# Designing a minibinder against FolD

The target is bifunctional protein FolD from Methylibium petroleiphilum.

Target sequence: MSARAIDGNALSRHLRHEVAQRAATLREHGITPGLAVILVGENPASQVYVRNKVKACHDSGLHSVLEHYPAAMTEAELLARVQALNADPAIHGILVQLPLPPHIDAHRVIETIAPHKDVDGFHVASAGALMVGQPGFKPCTPYGCMKMLESIGYDPKGKHAVVIGRSNIVGKPMAMLLLQANATVTVCHSATPDLALHTRQADIVVAAVGKRKVLTADMVKPGAVVIDVGMNRDDHGKLCGDVDYAGVAKVAGWITPVPGGVGPMTITMLLMNTLESAERLVG

Starting binder sequence: VTVEQVLKAAAKTDKAIKIVAANMGNVDRAYYAYLKLLDIFMETKRLYRQFKRESPEKKKEIAELEEIIDKQEDAMNAQLWEIAYLHAKAQ

Modelled complex:
Amino acid sequence: MSARAIDGNALSRHLRHEVAQRAATLREHGITPGLAVILVGENPASQVYVRNKVKACHDSGLHSVLEHYPAAMTEAELLARVQALNADPAIHGILVQLPLPPHIDAHRVIETIAPHKDVDGFHVASAGALMVGQPGFKPCTPYGCMKMLESIGYDPKGKHAVVIGRSNIVGKPMAMLLLQANATVTVCHSATPDLALHTRQADIVVAAVGKRKVLTADMVKPGAVVIDVGMNRDDHGKLCGDVDYAGVAKVAGWITPVPGGVGPMTITMLLMNTLESAERLVG
Amino acid sequence: VTVEQVLKAAAKTDKAIKIVAANMGNVDRAYYAYLKLLDIFMETKRLYRQFKRESPEKKKEIAELEEIIDKQEDAMNAQLWEIAYLHAKAQ
Repeated sequence: MSARAIDGNALSRHLRHEVAQRAATLREHGITPGLAVILVGENPASQVYVRNKVKACHDSGLHSVLEHYPAAMTEAELLARVQALNADPAIHGILVQLPLPPHIDAHRVIETIAPHKDVDGFHVASAGALMVGQPGFKPCTPYGCMKMLESIGYDPKGKHAVVIGRSNIVGKPMAMLLLQANATVTVCHSATPDLALHTRQADIVVAAVGKRKVLTADMVKPGAVVIDVGMNRDDHGKLCGDVDYAGVAKVAGWITPVPGGVGPMTITMLLMNTLESAERLVG
Repeated sequence: VTVEQVLKAAAKTDKAIKIVAANMGNVDRAYYAYLKLLDIFMETKRLYRQFKRESPEKKKEIAELEEIIDKQEDAMNAQLWEIAYLHAKAQ
């Protein structure tokens, strides 16, 4: 029996349409959801990322402001600019594209972003809100994973979820979101001695460690939902995830592909966070 | 805007996707090829949106063009993540 794919490309298109519809409703109230994107320096990869975010805003009817500064920009200048954006009523989300030049402390910049405009969900206040179950921004990748579960009609309540990885941007928030959805959650990592012991019991497995074949067919409960957050290259130089897709797909009920799974969801959830930020003003 | 004009633009997008793929062995060339691809794709989408707005009754053609553009965007999303991986490993 072959697992069904959770198509992140199709889901992200569907959610962007939803964002566009809700943004249009906000415009009827005189509010256009606005995202400010700050790029410091000339990193071509960062330009690729930022251009895609601006494109996504335009496609969905969000206002975007791209602010591109020379690499020589001082930390003090960047912090002052972030504070000005914090105060700007046309801006509902602020994103500072990482990496920053070495002379700028990224932690200080992130902590200067107003918590109510932290659309990446990186601010400690966002993490705290998630931890205690208060309203706040969810980091884009784990938020996207929850939308993928929702899209297939899968209710985590009463299920056993295993999260492989404990990063502050994926593993930890993923575990908290699953816990809030009434799953029993086990978090595994490099110090876990028998990973398969935990994953074999799981109805949901989230793989987020950046290591090929961390999850193989013999480690998966038949019918499980497998969400592959990882990004790797195989022996032929092709993009793959953390999961042995070919093997696991024969056992799992649902599986995310790489590419075309979690990846496409990340920019879409940035738009959703920005929209939700603006929606709080109406309501 | 005609179906043929949108298809011609989509063909340019397909060619640009192939150029990015051919340059994936050189990270800097891949980045710049992708930025150029973005410009070309945005023009294809602009023409498609104009066609859809001007000829809403041509539902079959709209659906066929949308499928082409969706597949192109899927391919571009995969290339974006490949570029992100190459960038992370070069650091």

All structures and binding effects described here are computed, not measured.

## D74Y

Binder D74, on helix 3, lies against target N9 and forms a salt bridge with target R13. What happens if it becomes tyrosine?

Result: Predicted affinity decreases sharply, and the parent sequence stays. The variant has no reliable modelled pose. Tyrosine probably costs the charge pairing and adds more bulk than the site can hold.

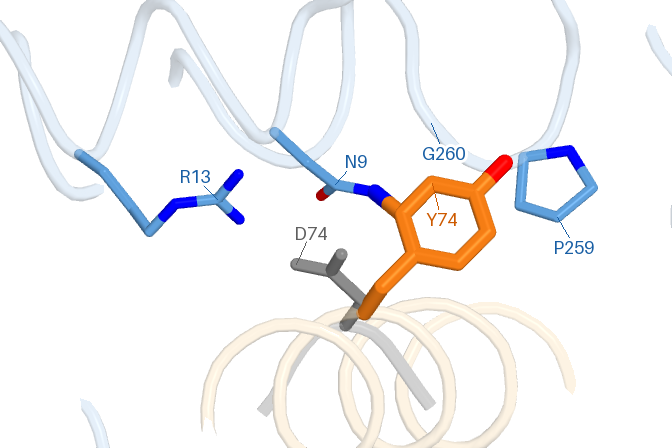
D74Y near target N9 and R13, with the old side chain gray, the new one orange and target residues blue. Here and below, any dashes link polar atoms that lie close in one sampled model; the description keeps to bonds found in a majority of the models.

## D74E

What if binder D74 instead becomes glutamate, offering target N9 and R13 the same charge on a longer side chain?

Result: This variant ranks far worse and is dropped, again without a dependable pose. Negative charge alone seems insufficient, which suggests that the short reach of aspartate matters.

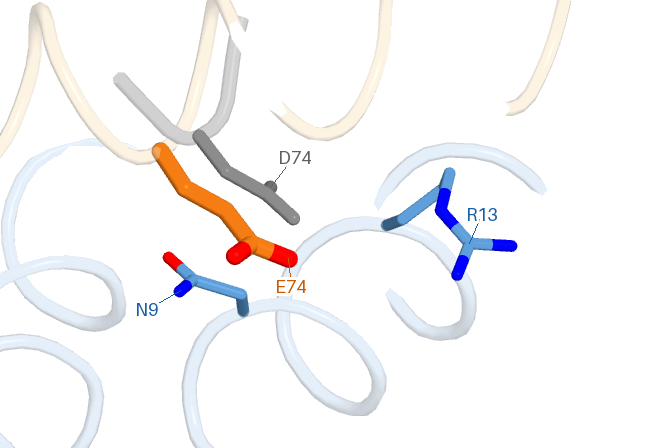
D74E beside target N9 and R13.

## D70H and W81M

On binder helix 3, D70 forms a salt bridge with target R13, while W81 touches target M231, G263 and T266 and hydrogen-bonds to the G263 backbone. How do histidine at 70 and methionine at 81 fare?

Result: The pair is predicted to strengthen binding and joins the parent sequence. H70 still touches target R13, and binder E73 takes up the salt bridge, leaving target K55 and the like-charged D59. M81 rests against target M231 and P259. Binder N77 gains a hydrogen bond to target N9, while binder L35 loses target Q47. The rearranged charge pairs or the flexibility of methionine may help, but neither substitution is tested alone.

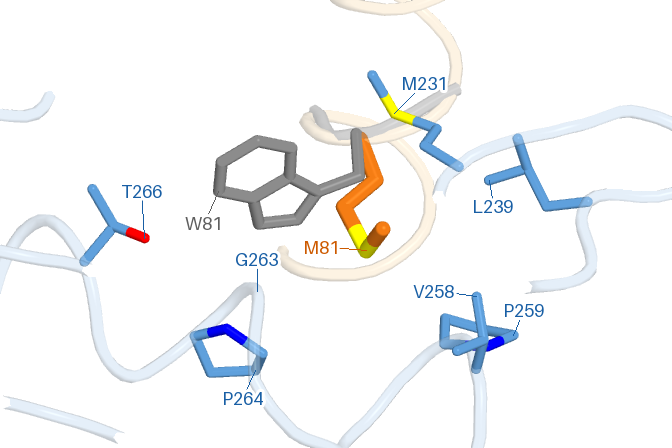
W81M among target M231, P259, G263 and T266.

## K45E and A90Q

Binder K45, on helix 2, pairs with target D59, whereas binder A90, on helix 3, has no lasting target contact. What follows from reversing the charge at 45 and placing glutamine at 90?

Result: The calculation favors this variant, and both substitutions carry forward. E45 forms a salt bridge with target K55, although it sits near the negative D59. Q90 finds no steady partner, and binder E82 and Y85 lose contact with target L239. Giving K55 an acidic partner again plausibly helps, though a contribution from Q90 cannot be excluded.

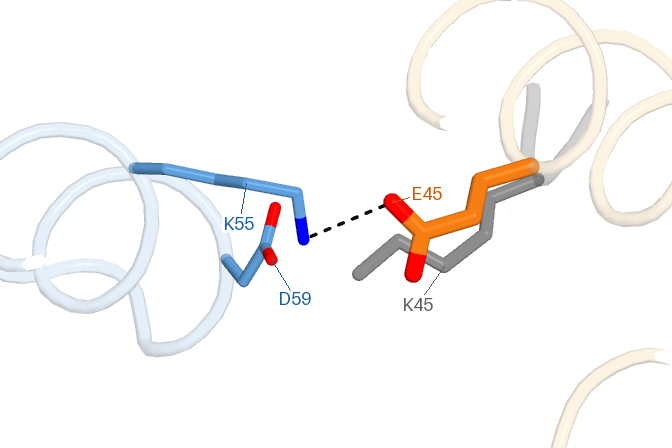
K45E with target K55 and D59.

## L38K and D74K

Binder L38, on helix 2, rests against target N52, and binder D74 engages target N9 and R13. What does lysine at both positions do?

Result: It is expected to reduce affinity greatly, so the parent sequence stands. The binder cannot be placed with confidence. Lysine at 74 would face the positive R13, a likely penalty in keeping with the other substitutions there. The effect of L38K itself is unknown.

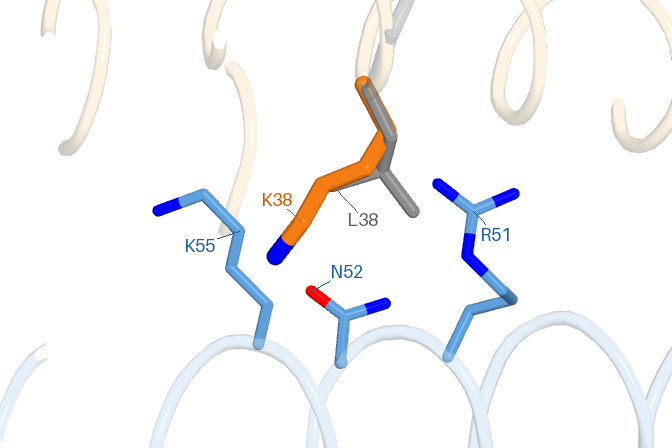
L38K, overlaid on the parent's pose, near target R51, N52 and K55.

## Y31S

The ring of binder Y31, on helix 2, lies against target P44 and A45. How does a small serine compare?

Result: Predicted affinity increases, and Y31S enters the parent sequence. S31 keeps the P44 contact and hydrogen-bonds to the A45 backbone. Binder D28 now reaches target P44, and binder I83 reaches target A45. Binder E82 shifts its packing from target R233 to L239 while keeping its salt bridge. Removing the ring probably lets both binder helices settle closer to this target helix.

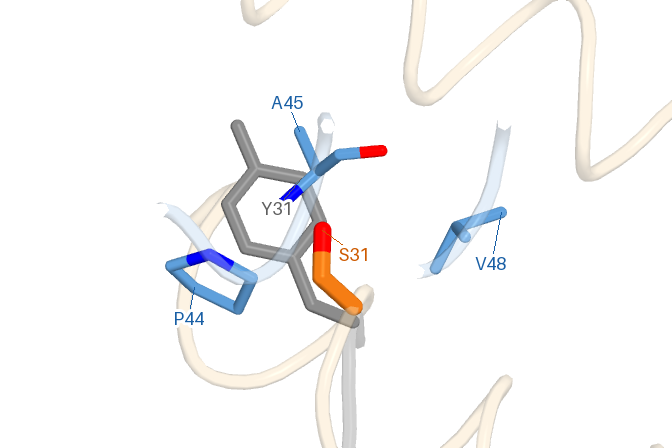
Y31S beside target P44, A45 and V48.

## Y34W and E82R

Binder Y34, on helix 2, touches target V48, and binder E82, on helix 3, pairs with target R233 and touches L239. What comes of a larger ring at 34 and a positive charge at 82?

Result: The variant ranks about level with the parent sequence and is not kept. W34 contacts target V48 and N52, while R82 trades the salt bridge for a hydrogen bond to the backbone of target G237. Among other shifts, binder E73 gains a salt bridge to target R16, and binder N77 and L80 lose target N9 and Y49, respectively. The gains and losses may cancel.

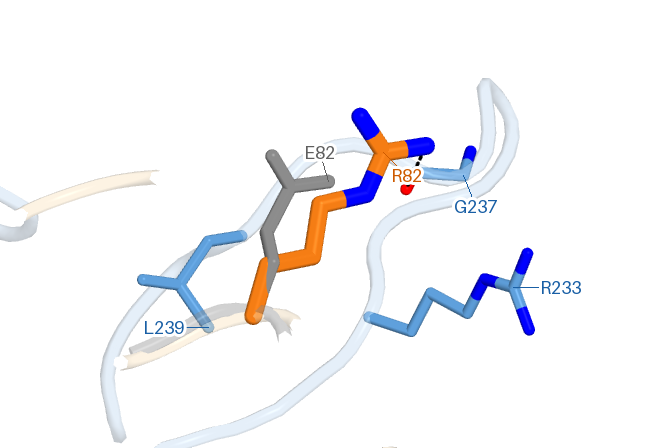
E82R near target R233, G237 and L239.

## A9V

Binder A9 sits on helix 1 and makes no persistent contact with the target. What does valine change?

Result: Predicted affinity hardly moves, and alanine stays. V9 also lacks a target partner, the likely explanation. Elsewhere, binder Y34 gains a hydrogen bond to target N52, and binder L38 moves from N52 to target R51 and K55, without evident benefit.

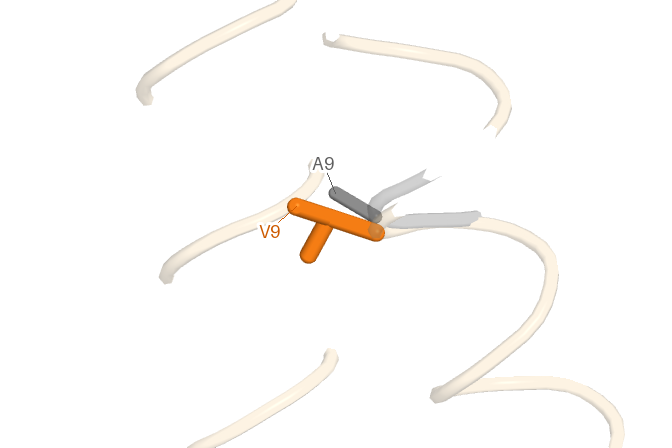
A9V on the binder, with no target residue near enough to draw.

## E73S and Y85M

On helix 3, binder E73 pairs with target R13, and binder Y85 lies across target M231, N232 and R233. What if they become serine and methionine?

Result: The calculation shows no clear preference, so neither is retained. S73 loses the salt bridge, while M85 keeps the tyrosine's partners and adds target L239. Binder Y34 gains a hydrogen bond to target N52 as binder N77 loses its own to target N9. The extra packing may offset the lost charge pair, or both may matter little.

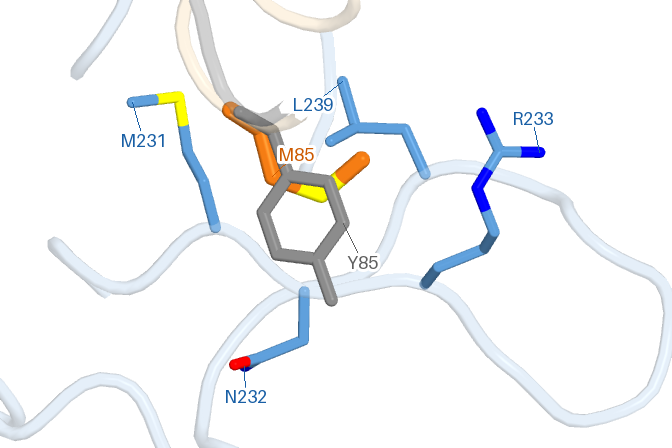
Y85M against target M231, N232, R233 and L239.

## Y32F and Y34F

Binder Y32 and Y34, on helix 2, touch target P44 and V48, respectively. What is the effect of removing both hydroxyl groups?

Result: Binding is predicted to stay about the same, and the tyrosines remain. Each phenylalanine keeps its contact, suggesting that the rings do the work on this nonpolar patch. The salt bridge from binder R49 to target D59 disappears at no apparent net cost.

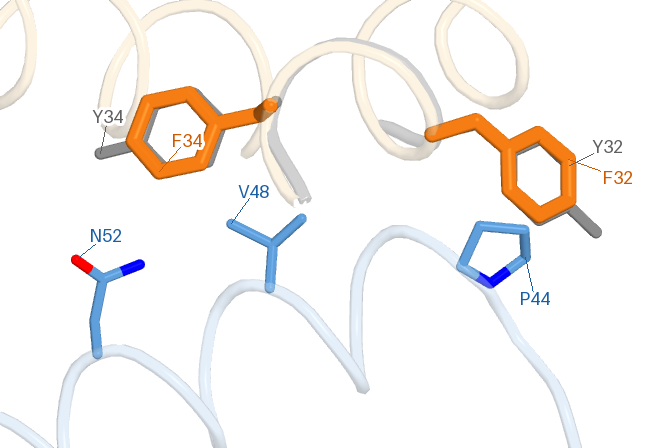
Y32F and Y34F near target P44, V48 and N52.

## F41W

Binder F41, on helix 2, leans on target K55. How does the larger tryptophan fare?

Result: The ranking is essentially unchanged, and F41 stays. W41 only grazes K55, while binder L38 gains contact with target R51. The extra ring seems to find little surface to cover.

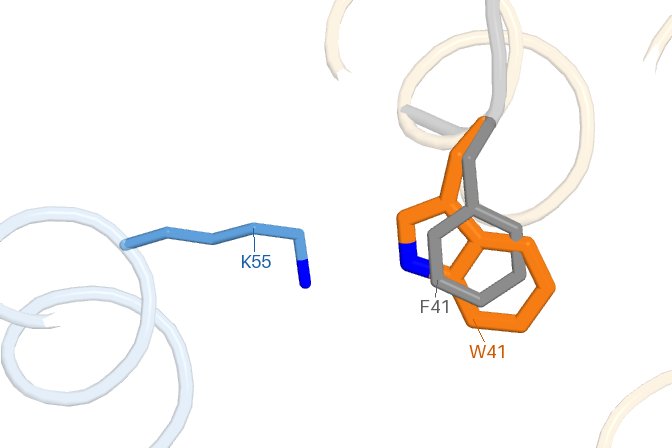
F41W beside target K55.

## D28H and F41M

On helix 2, binder D28 touches target P44, and binder F41 touches target K55. What happens with histidine at 28 and methionine at 41?

Result: Expected affinity is similar, leaving the parent sequence in place. H28 keeps the P44 contact, M41 has no steady partner, and binder L38 picks up target R51. Together with F41W, this suggests that position 41 contributes little.

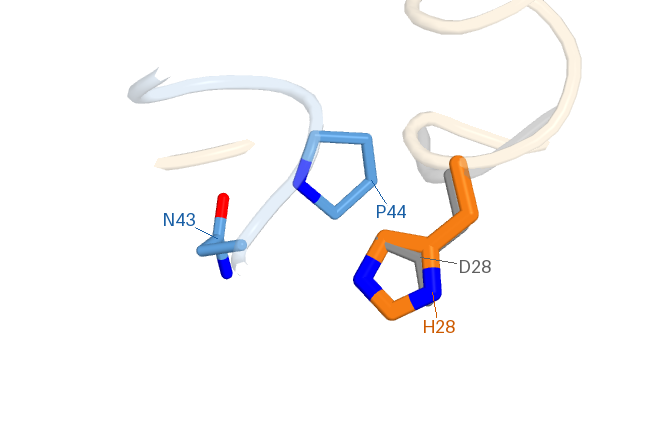
D28H near target N43 and P44.

## D39E and L86F

Binder D39, on helix 2, forms a salt bridge with target R51, and binder L86, on helix 3, rests against target R233. What does enlarging them to glutamate and phenylalanine do?

Result: The variant is neither favored nor disfavored, and is set aside. E39 loses the salt bridge, and F86 only brushes R233. Binder L38 moves from target N52 to R51 and K55, and binder Y34 hydrogen-bonds to N52. These shifts may compensate, or the original contacts may be minor.

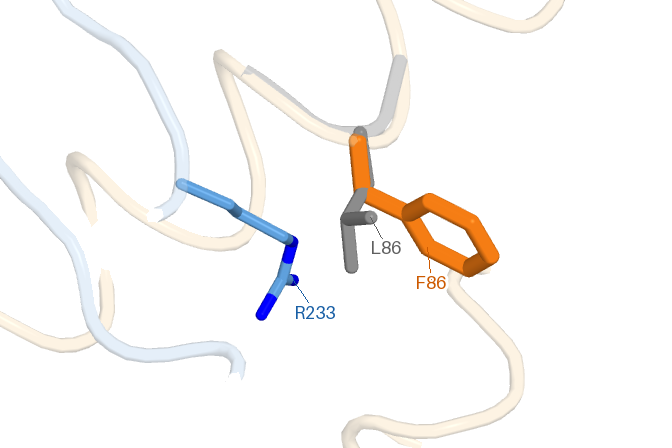
L86F beside target R233.

## S31A and L38I

Binder S31 touches target P44 and hydrogen-bonds to the backbone of target A45, while binder L38 contacts target N52. How do alanine and isoleucine compare at these helix 2 positions?

Result: Predicted affinity holds roughly steady, and the parent sequence is kept. A31 retains P44 without the hydrogen bond, and I38 contacts target R51 instead of N52. The benefit of Y31S may therefore owe more to small size than to the hydroxyl, although L38I could mask a loss.

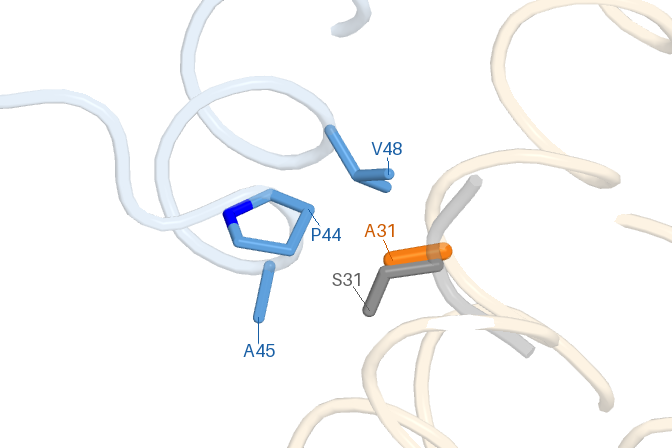
S31A with target P44, A45 and V48.

## M81F

In the parent sequence, binder M81 on helix 3 now sits against target M231 and G263. What if it becomes phenylalanine?

Result: The two rank about equally, and methionine stays. F81 touches the same residues, so the site appears to accept either hydrophobic side chain. Binder N77 loses its hydrogen bond to target N9, while binder Y34 and L38 gain contacts with target N52 and R51, respectively.

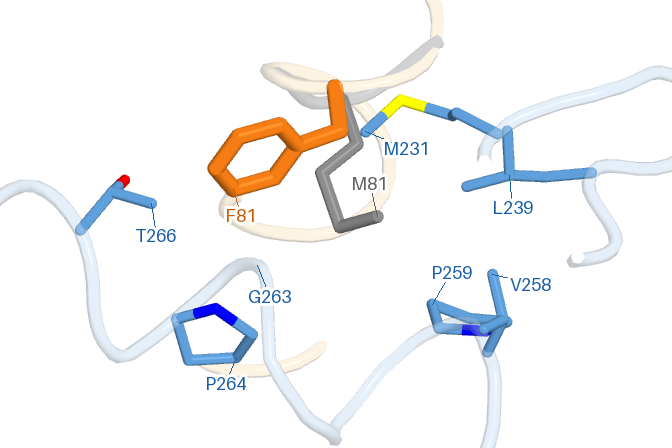
M81F among target M231, P259 and G263.

## What does this target want from a binder?

The best design overall carries Y31S, K45E, D70H, W81M and A90Q. It ranks far better than the start, and its interface is predicted with confidence.

Final binder sequence: VTVEQVLKAAAKTDKAIKIVAANMGNVDRASYAYLKLLDIFMETERLYRQFKRESPEKKKEIAELEEIIHKQEDAMNAQLMEIAYLHAKQQ

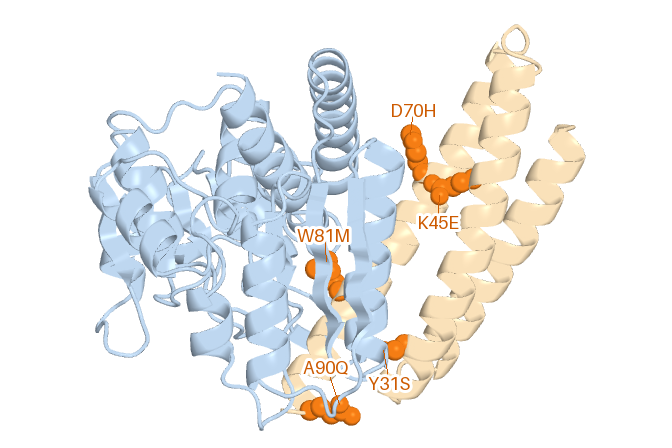
The final complex, with the target pale blue, the binder pale orange and side chains that differ from the start as orange spheres.

On binder helix 3, the predictions most clearly favor aspartate at 74, facing target N9 and R13, with H70, E73 and N77 around it. Methionine or phenylalanine suits position 81 against target M231 and G263. Binder L80, A84 and H87 surround target Y49, though no variant tests them.

On binder helix 2, the predictions favor a small residue at 31 beside target P44 and A45, and accept different aromatic rings at 32 and 34. Glutamate at 45, facing target K55, is favored in combination with A90Q.

The calculations argue against replacing binder D74, even with glutamate, and against returning a bulky tyrosine to 31. Larger side chains at binder positions 34, 39, 41 and 86 bring no predicted gain in the variants tried.